User: My target is a DUF305 domain-containing protein from Pseudonocardiaceae: MRTFPATPGRFRALWGATLLLLVACSSPSSPEPVTSSPFNTTDTAWIQLMIPMNEQLLPALDLAPPALATFTADLRTSHEQELVALKGLRTRADLPDANVHAGHQMPGLVSDADLAGLRLDPSGLPAKLREHLEQSALLARGEQDSGADQETRELAESITSKRAAQLARLGATGSG
My starting binder is a nanobody: EVQLVESGGGLVQAGGSLRLSCVASGISLSGAFHAWYRQPPGNERDWVATIFGPIAFYADSVKGRFTVSRDNAKNTLYLQMNSLEPEDTATYYCWDFTNEIWGQGTLVTVSS

Structure prediction before any mutation:
């Protein structure tokens, strides 16, 4: 069951609302979008996707073999810092806390099934990391190209740059 | 009401081509995240292609043969499938990220 986006229920329903039937007549002439949000649909979709992409990667990092331990520790730190910024944007955009992509299967989003497979055979971890880093970089570029909110686009630019460096390190580690 | 309706599936011989359409109603496809998935008989649903803003990307198995595109004036997502192989046989679904909805699917059967 999908929860509605934040209904704080701050309004007091007064029983005299019947005498205010004029409310239906007078209030709206113009029920325009109530606020001109700096966020567009690209921004909000990107924020809501990147949060679970980063969060769902974190348990996979715990499965790293010793050869990847330093890389995955650095990756955890970077992704956790990104999550702080992303969650700040989620709050500023008035988006719900729920992971709207729980259970979805898509490249770069580490599922519970992926984690179960990695626990049985961790040798697949470098491929999952590469997929995540590549896909999240592409999504961040899409946000830079089509997003409206300045802070969101700047975070996406930072993520794009970090993913390039992370992919280069992963390739060097895999080679070594 | 938000709906995605796929069409264009059918029976085609290996090496042939098909173009799938996904018409959206109740939402705009422009500027947003959309994808094609497929479910081969007896298997799980697999990712095929994604379009997000000006960016399109593809599963390795279809790269170079399939092209995703969007016509904003018609509110329609397309999947052009060329050089079809029997392993491309599946029900194809379009997917909308924002509303978490799937179309009902269109069956593609590739005979050898």
Where is the site?

Advisor: It spans target helices around Thr41–Leu49 and Gln135–Ser146, plus loop residues between Val100 and Pro107. Numbering is sequential along each chain, not an antibody scheme. All structures and binding outcomes here are computed, not measured.

User: Binder Ile55 grazes target Leu138 and Gly142; Phe97 packs against target Ala45, Leu49 and His101. Would p.Ile55Trp + p.Phe97Glu improve on the template, our best design so far?

Advisor: No, a predicted setback, with no reliable pose. Burying a charge may hurt, but neither mutation is isolated.

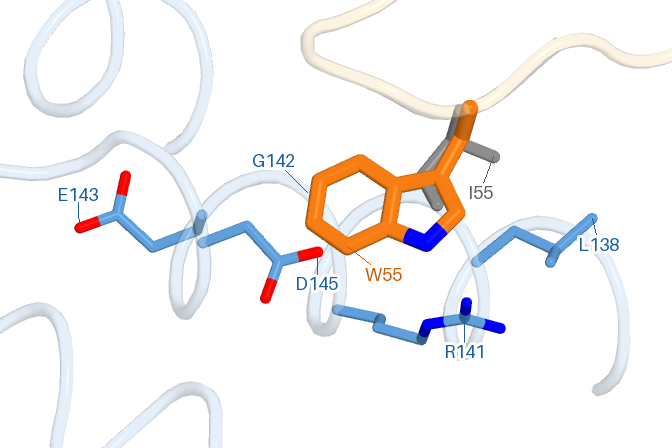
p.Ile55Trp overlaid on the earlier pose near Leu138 and Gly142, with the old side chain gray, the new orange and target residues blue. The close-ups each come from a single predicted structure, whose polar contacts are dashed; a bond that most other predictions lack is treated as absent in the text.

User: In CDR3, Thr98 brushes target Thr41 and Ala45. Is p.Thr98Val worse at binding?

Advisor: No, the predictions are comparable. Similarly sized valine keeps both light contacts, suggesting the hydroxyl matters little here.

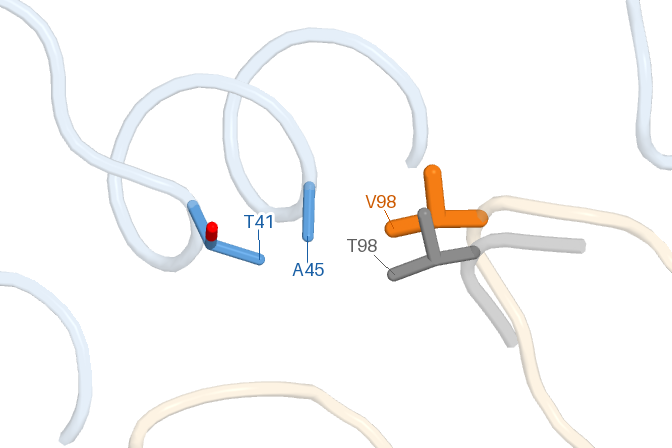
p.Thr98Val beside target Thr41 and Ala45.

User: In CDR2, Pro54 rests on target Asp145, and Phe57 on target Leu138. Is p.Pro54Ala + p.Phe57Tyr worth keeping?

Advisor: No, predicted binding declines, and the pose is uncertain. A looser loop or a hydroxyl beside leucine could be responsible.

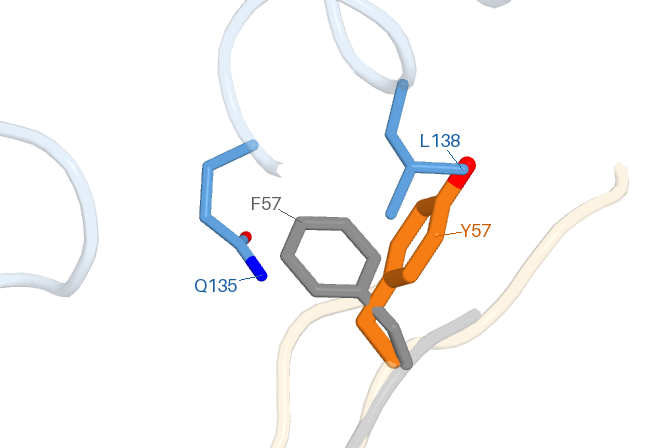
p.Phe57Tyr overlaid on the earlier pose, near target Gln135 and Leu138.

User: Binder Gly53 skims target Ser146, and Glu100 lies against target His104. Which way does affinity move with p.Gly53Tyr + p.Glu100Leu?

Advisor: Downward, in the prediction. No convincing pose emerges; crowding at 53 or lost polarity at 100 might explain it.

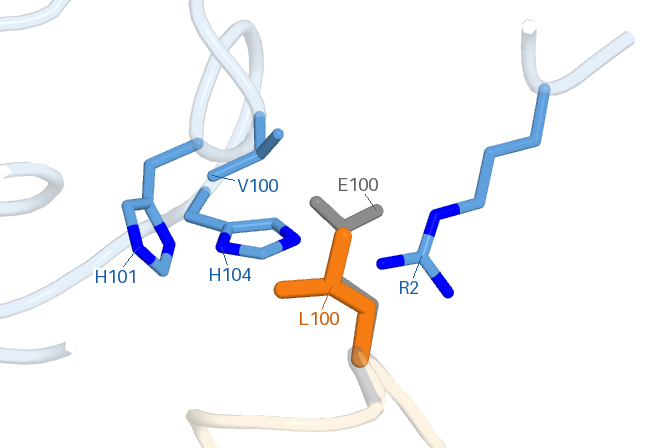
p.Glu100Leu overlaid on the earlier pose, near target His101 and His104.

User: Will p.Ile55Tyr, at that light contact with target Leu138 and Gly142, let the binder engage more strongly?

Advisor: No, less strongly, as modelled, with no dependable pose. Both aromatic replacements tried here may be too bulky.

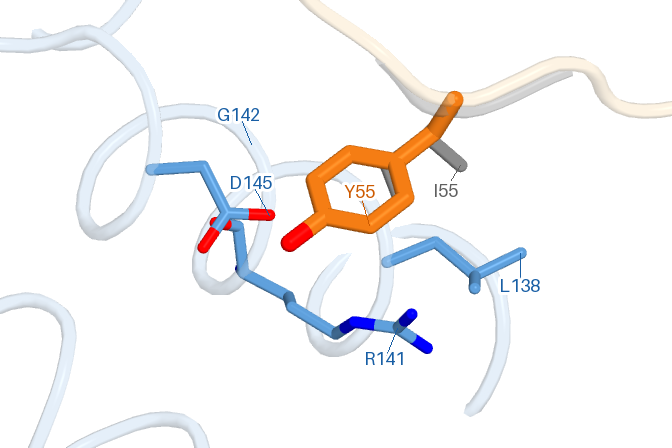
p.Ile55Tyr overlaid on the earlier pose, near target Leu138 and Gly142.

User: Would p.Glu100Asp, shortening the side chain against target His104, improve our hit?

Advisor: Yes, a large predicted improvement, making this the template. Asp100 hydrogen-bonds to target His104, and binder Trp102 now packs there too. The shorter side chain probably positions its carboxylate better.

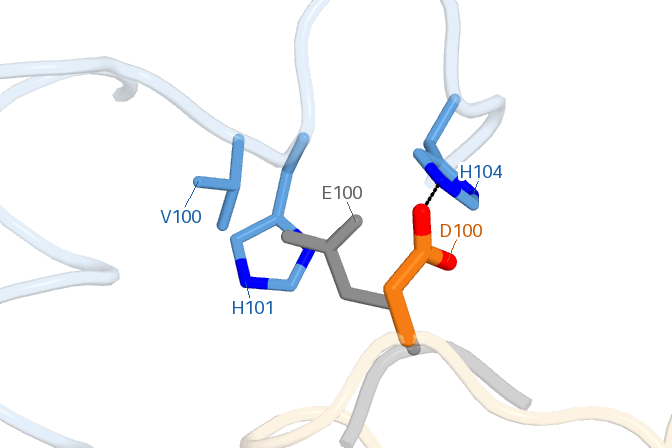
p.Glu100Asp beside target Val100, His101 and His104.

User: Binder Phe97 now contacts target Ala45, Gln48, Leu49 and His101, with a backbone hydrogen bond to the last; Thr98 grazes Ala45. Is p.Phe97Ser + p.Thr98Val worse?

Advisor: Yes, far worse in the prediction. Ser97 only brushes target Ala45, while Val98 packs against target Thr41. Despite gains elsewhere, binder Phe33 loses target Met106 and binder Trp102 loses His104. Lost packing may outweigh the gains.

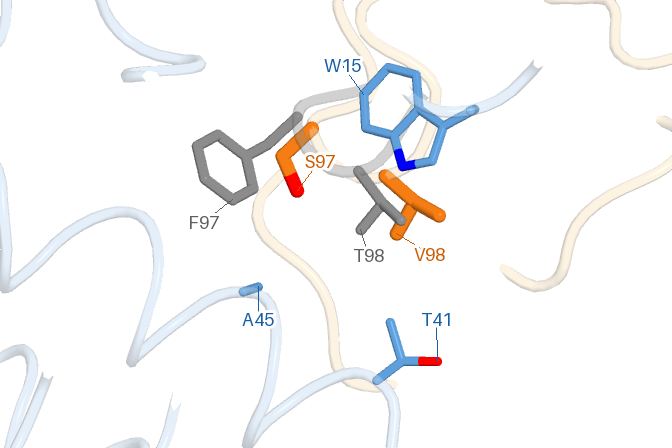
p.Phe97Ser + p.Thr98Val near target Thr41 and Ala45, with the old binder overlaid on the new pose.

User: Binder Phe52 nestles among target Thr42, Trp46, Leu139 and Gly142, and Pro54 meets Asp145. Is p.Phe52Tyr + p.Pro54Asn worth adopting?

Advisor: No, predicted binding declines sharply, without a trustworthy pose. That largely nonpolar pocket may reject a hydroxyl, though losing proline could contribute.

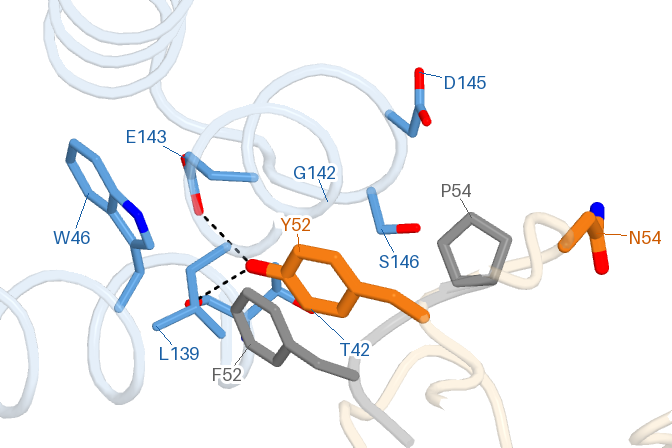
p.Phe52Tyr + p.Pro54Asn near target Trp46, Leu139 and Asp145.

User: In CDR1, Ser30 and Ala32 lightly touch target Thr41. Where does affinity go with p.Ser30Lys + p.Ala32Gly?

Advisor: Upward, as computed, so both join the template. Each still only grazes Thr41, leaving the gain unexplained by contacts.

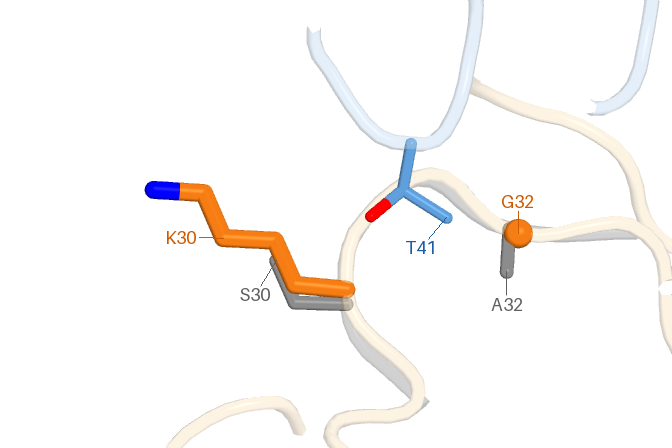
p.Ser30Lys + p.Ala32Gly beside target Thr41.

User: Will p.Phe97Tyr strengthen engagement where the ring meets target Ala45, Gln48, Leu49 and His101?

Advisor: No, weaker binding is expected. Tyrosine hydrogen-bonds to target His101 but trades target Leu49 for Val100, and binder Asp100 loses its bond to His104. Accommodating the hydroxyl may disturb neighboring contacts.

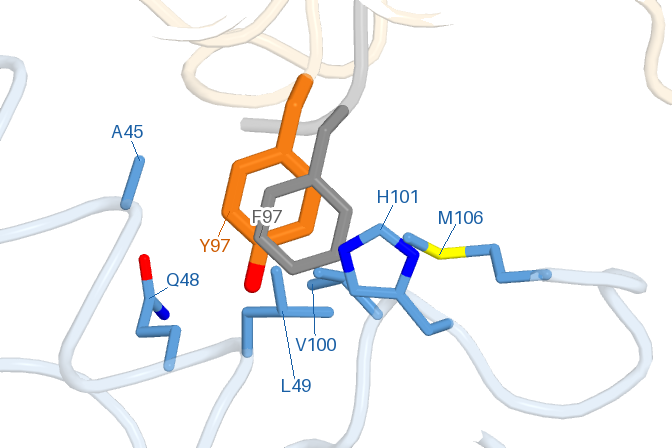
p.Phe97Tyr among target Leu49, Val100 and His101.

User: Binder Gly53 skims target Ser146, and Asp100 bonds to target His104. Would switching to p.Gly53Leu + p.Asp100Tyr help?

Advisor: No, a major predicted setback. Leu53 packs against target Thr42, Gly142 and Ser146, and Tyr100 against target Val100. However, the pose shifts, and hydrogen bonds to target His104 and Gln105 vanish, probably costing more than the packing adds.

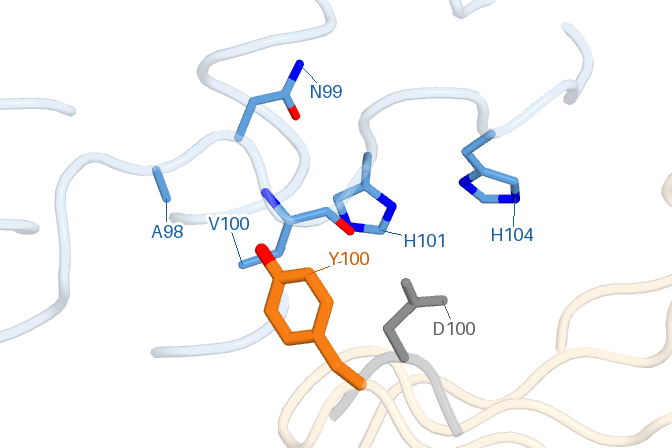
p.Asp100Tyr near target Val100 and His104.

User: Binder Gly32 brushes target Thr41, while Thr98 brushes target Ala45 and Gln48. Is p.Gly32Ala + p.Thr98Ile worse than the template?

Advisor: Yes, it is predicted to be worse. Ala32 grazes target Thr41 and Thr42, and Ile98 packs against Ala45, but binder Trp95 loses target Met106. Either added bulk could be responsible.

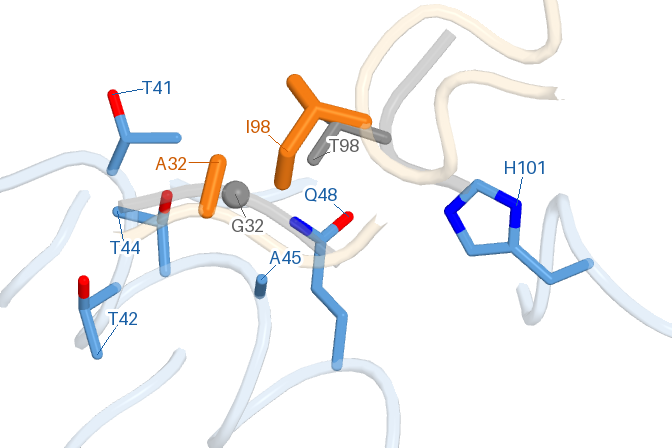
p.Gly32Ala + p.Thr98Ile near target Thr41, Thr42 and Ala45.

User: Would p.Gly53Pro alone, at the faint contact with target Ser146, be worth keeping?

Advisor: No, modelled binding falls steeply. Proline merely skims target Gly142 and Ser146, so contacts explain little. The loop may need a backbone shape that glycine allows.

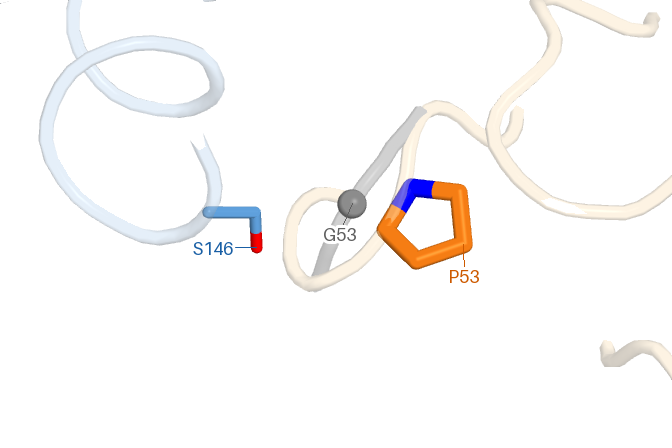
p.Gly53Pro beside target Ser146.

User: Binder Lys30 grazes target Thr41, and Phe52 fills the pocket by target Trp46. Which way does p.Lys30Tyr + p.Phe52Ser move affinity?

Advisor: Far downward, in the prediction, with no credible pose. Emptying the pocket is a plausible cause, though this round cannot separate the mutations.

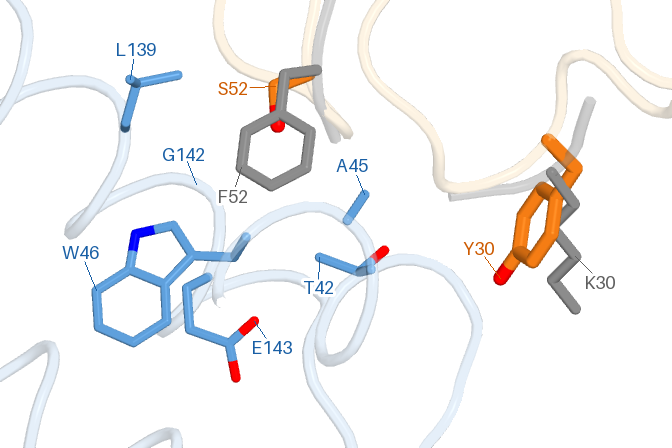
p.Lys30Tyr + p.Phe52Ser with target Thr42, Trp46 and Leu139.

User: Binder Pro54 meets target Asp145, and Phe97 the target patch around Leu49 and His101. Will p.Pro54Ile + p.Phe97Trp bind more strongly?

Advisor: No, about as strongly by prediction, so the template stays. Both retain their contacts; Ile54 adds a backbone hydrogen bond to target Ser146, while binder Trp95 loses target Met106. These changes may cancel.

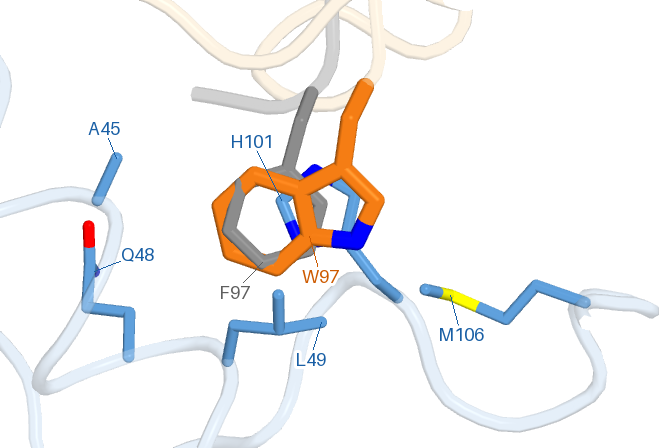
p.Phe97Trp among target Ala45, Leu49 and His101.

User: Binder Lys30 barely reaches target Thr41, and Thr98 target Ala45 and Gln48. Would p.Lys30Tyr + p.Thr98Pro be an improvement?

Advisor: No, a large computed setback. Tyr30 still grazes Thr41, Pro98 makes no consistent contact, and binder Phe33 and Trp95 lose target Leu139 and Met106, respectively. Proline may distort CDR3.

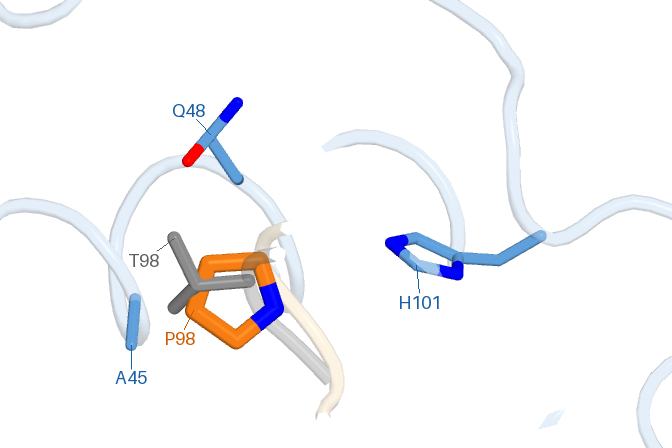
p.Thr98Pro near target Ala45, Gln48 and His101.

User: Binder Ala56 has no stable target contact, while Phe97 still meets target Ala45, Gln48, Leu49 and His101. Is p.Ala56Thr + p.Phe97Ser worse?

Advisor: No, it is predicted to be better and becomes the template. Thr56 makes no lasting contact, and Ser97 only brushes target Ala45, Val100 and His101. Binder Phe33 trades target Leu139 for His101, Tyr37 moves its hydrogen bond from target Gln105 to His104, and Phe57 gains target Met106 as Trp95 loses it.

Repacking may compensate for the missing ring. Since Ser97 fares badly alongside Val98 on an earlier template, context seems to matter, and neither mutation earns sole credit.

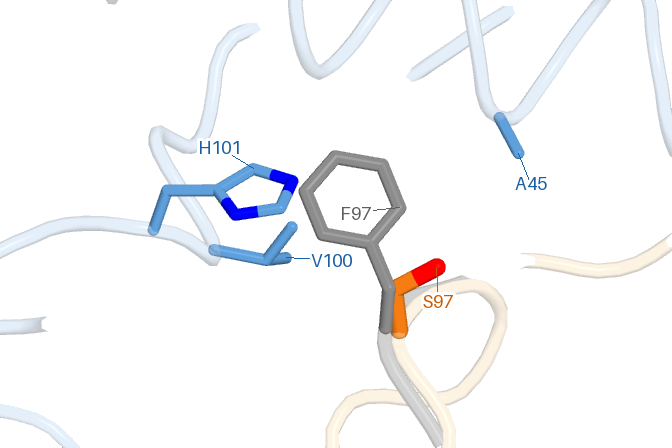
p.Phe97Ser near target Ala45, Val100 and His101, with the old binder overlaid on the new pose.

User: Binder Gly53 now lacks a regular contact, and Thr98 grazes target Thr41. Is p.Gly53Ile + p.Thr98Val worth adopting?

Advisor: No, predicted binding drops greatly, leaving the pose unresolved. Valine alone is neutral on the starting design, so losing glycine is the likelier cause.

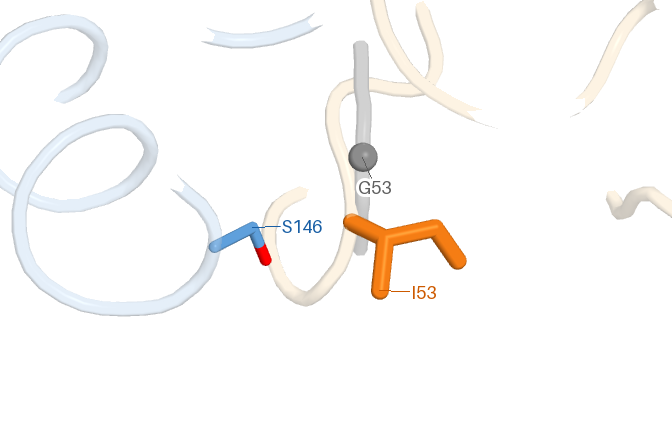
p.Gly53Ile beside target Ser146.

User: Which design comes out best?

Advisor: The one carrying p.Ser30Lys + p.Ala32Gly + p.Ala56Thr + p.Phe97Ser + p.Glu100Asp, with a confidently modelled interface and far better predicted binding than the start: EVQLVESGGGLVQAGGSLRLSCVASGISLKGGFHAWYRQPPGNERDWVATIFGPITFYADSVKGRFTVSRDNAKNTLYLQMNSLEPEDTATYYCWDSTNDIWGQGTLVTVSS

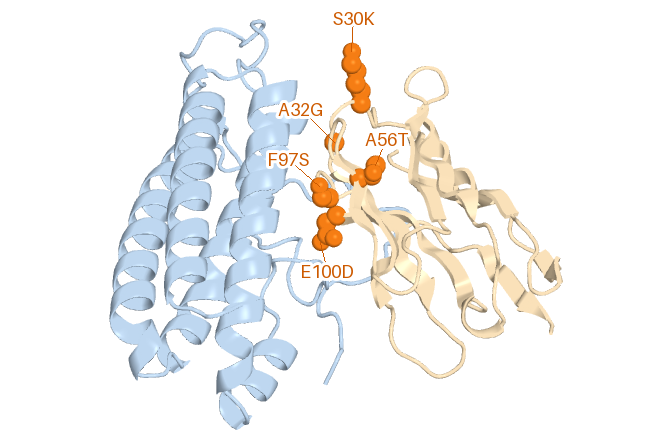
The final complex, with the target pale blue, the binder pale orange and side chains differing from the start as orange spheres.

User: What does this target want from a binder?

Advisor: The predictions favor an aromatic core: binder Phe52 against target Thr42, Trp46, Leu139 and Gly142, with binder Phe33, Trp47 and Phe57 around target Met106. Binder Tyr37, Trp95 and Trp102 surround target His104, while Gly31 bonds through its backbone to target Thr42.

They also favor short, acidic aspartate at binder position 100, the clearest single gain, although it finally packs against target Val100 instead of bonding to His104. Keep Gly53, Lys30 with Gly32, and Thr56 with Ser97. Avoid large aromatics at 55 and, judging only from paired mutations, polar replacements at 52, proline at 98 and bulky hydrophobic residues at 100.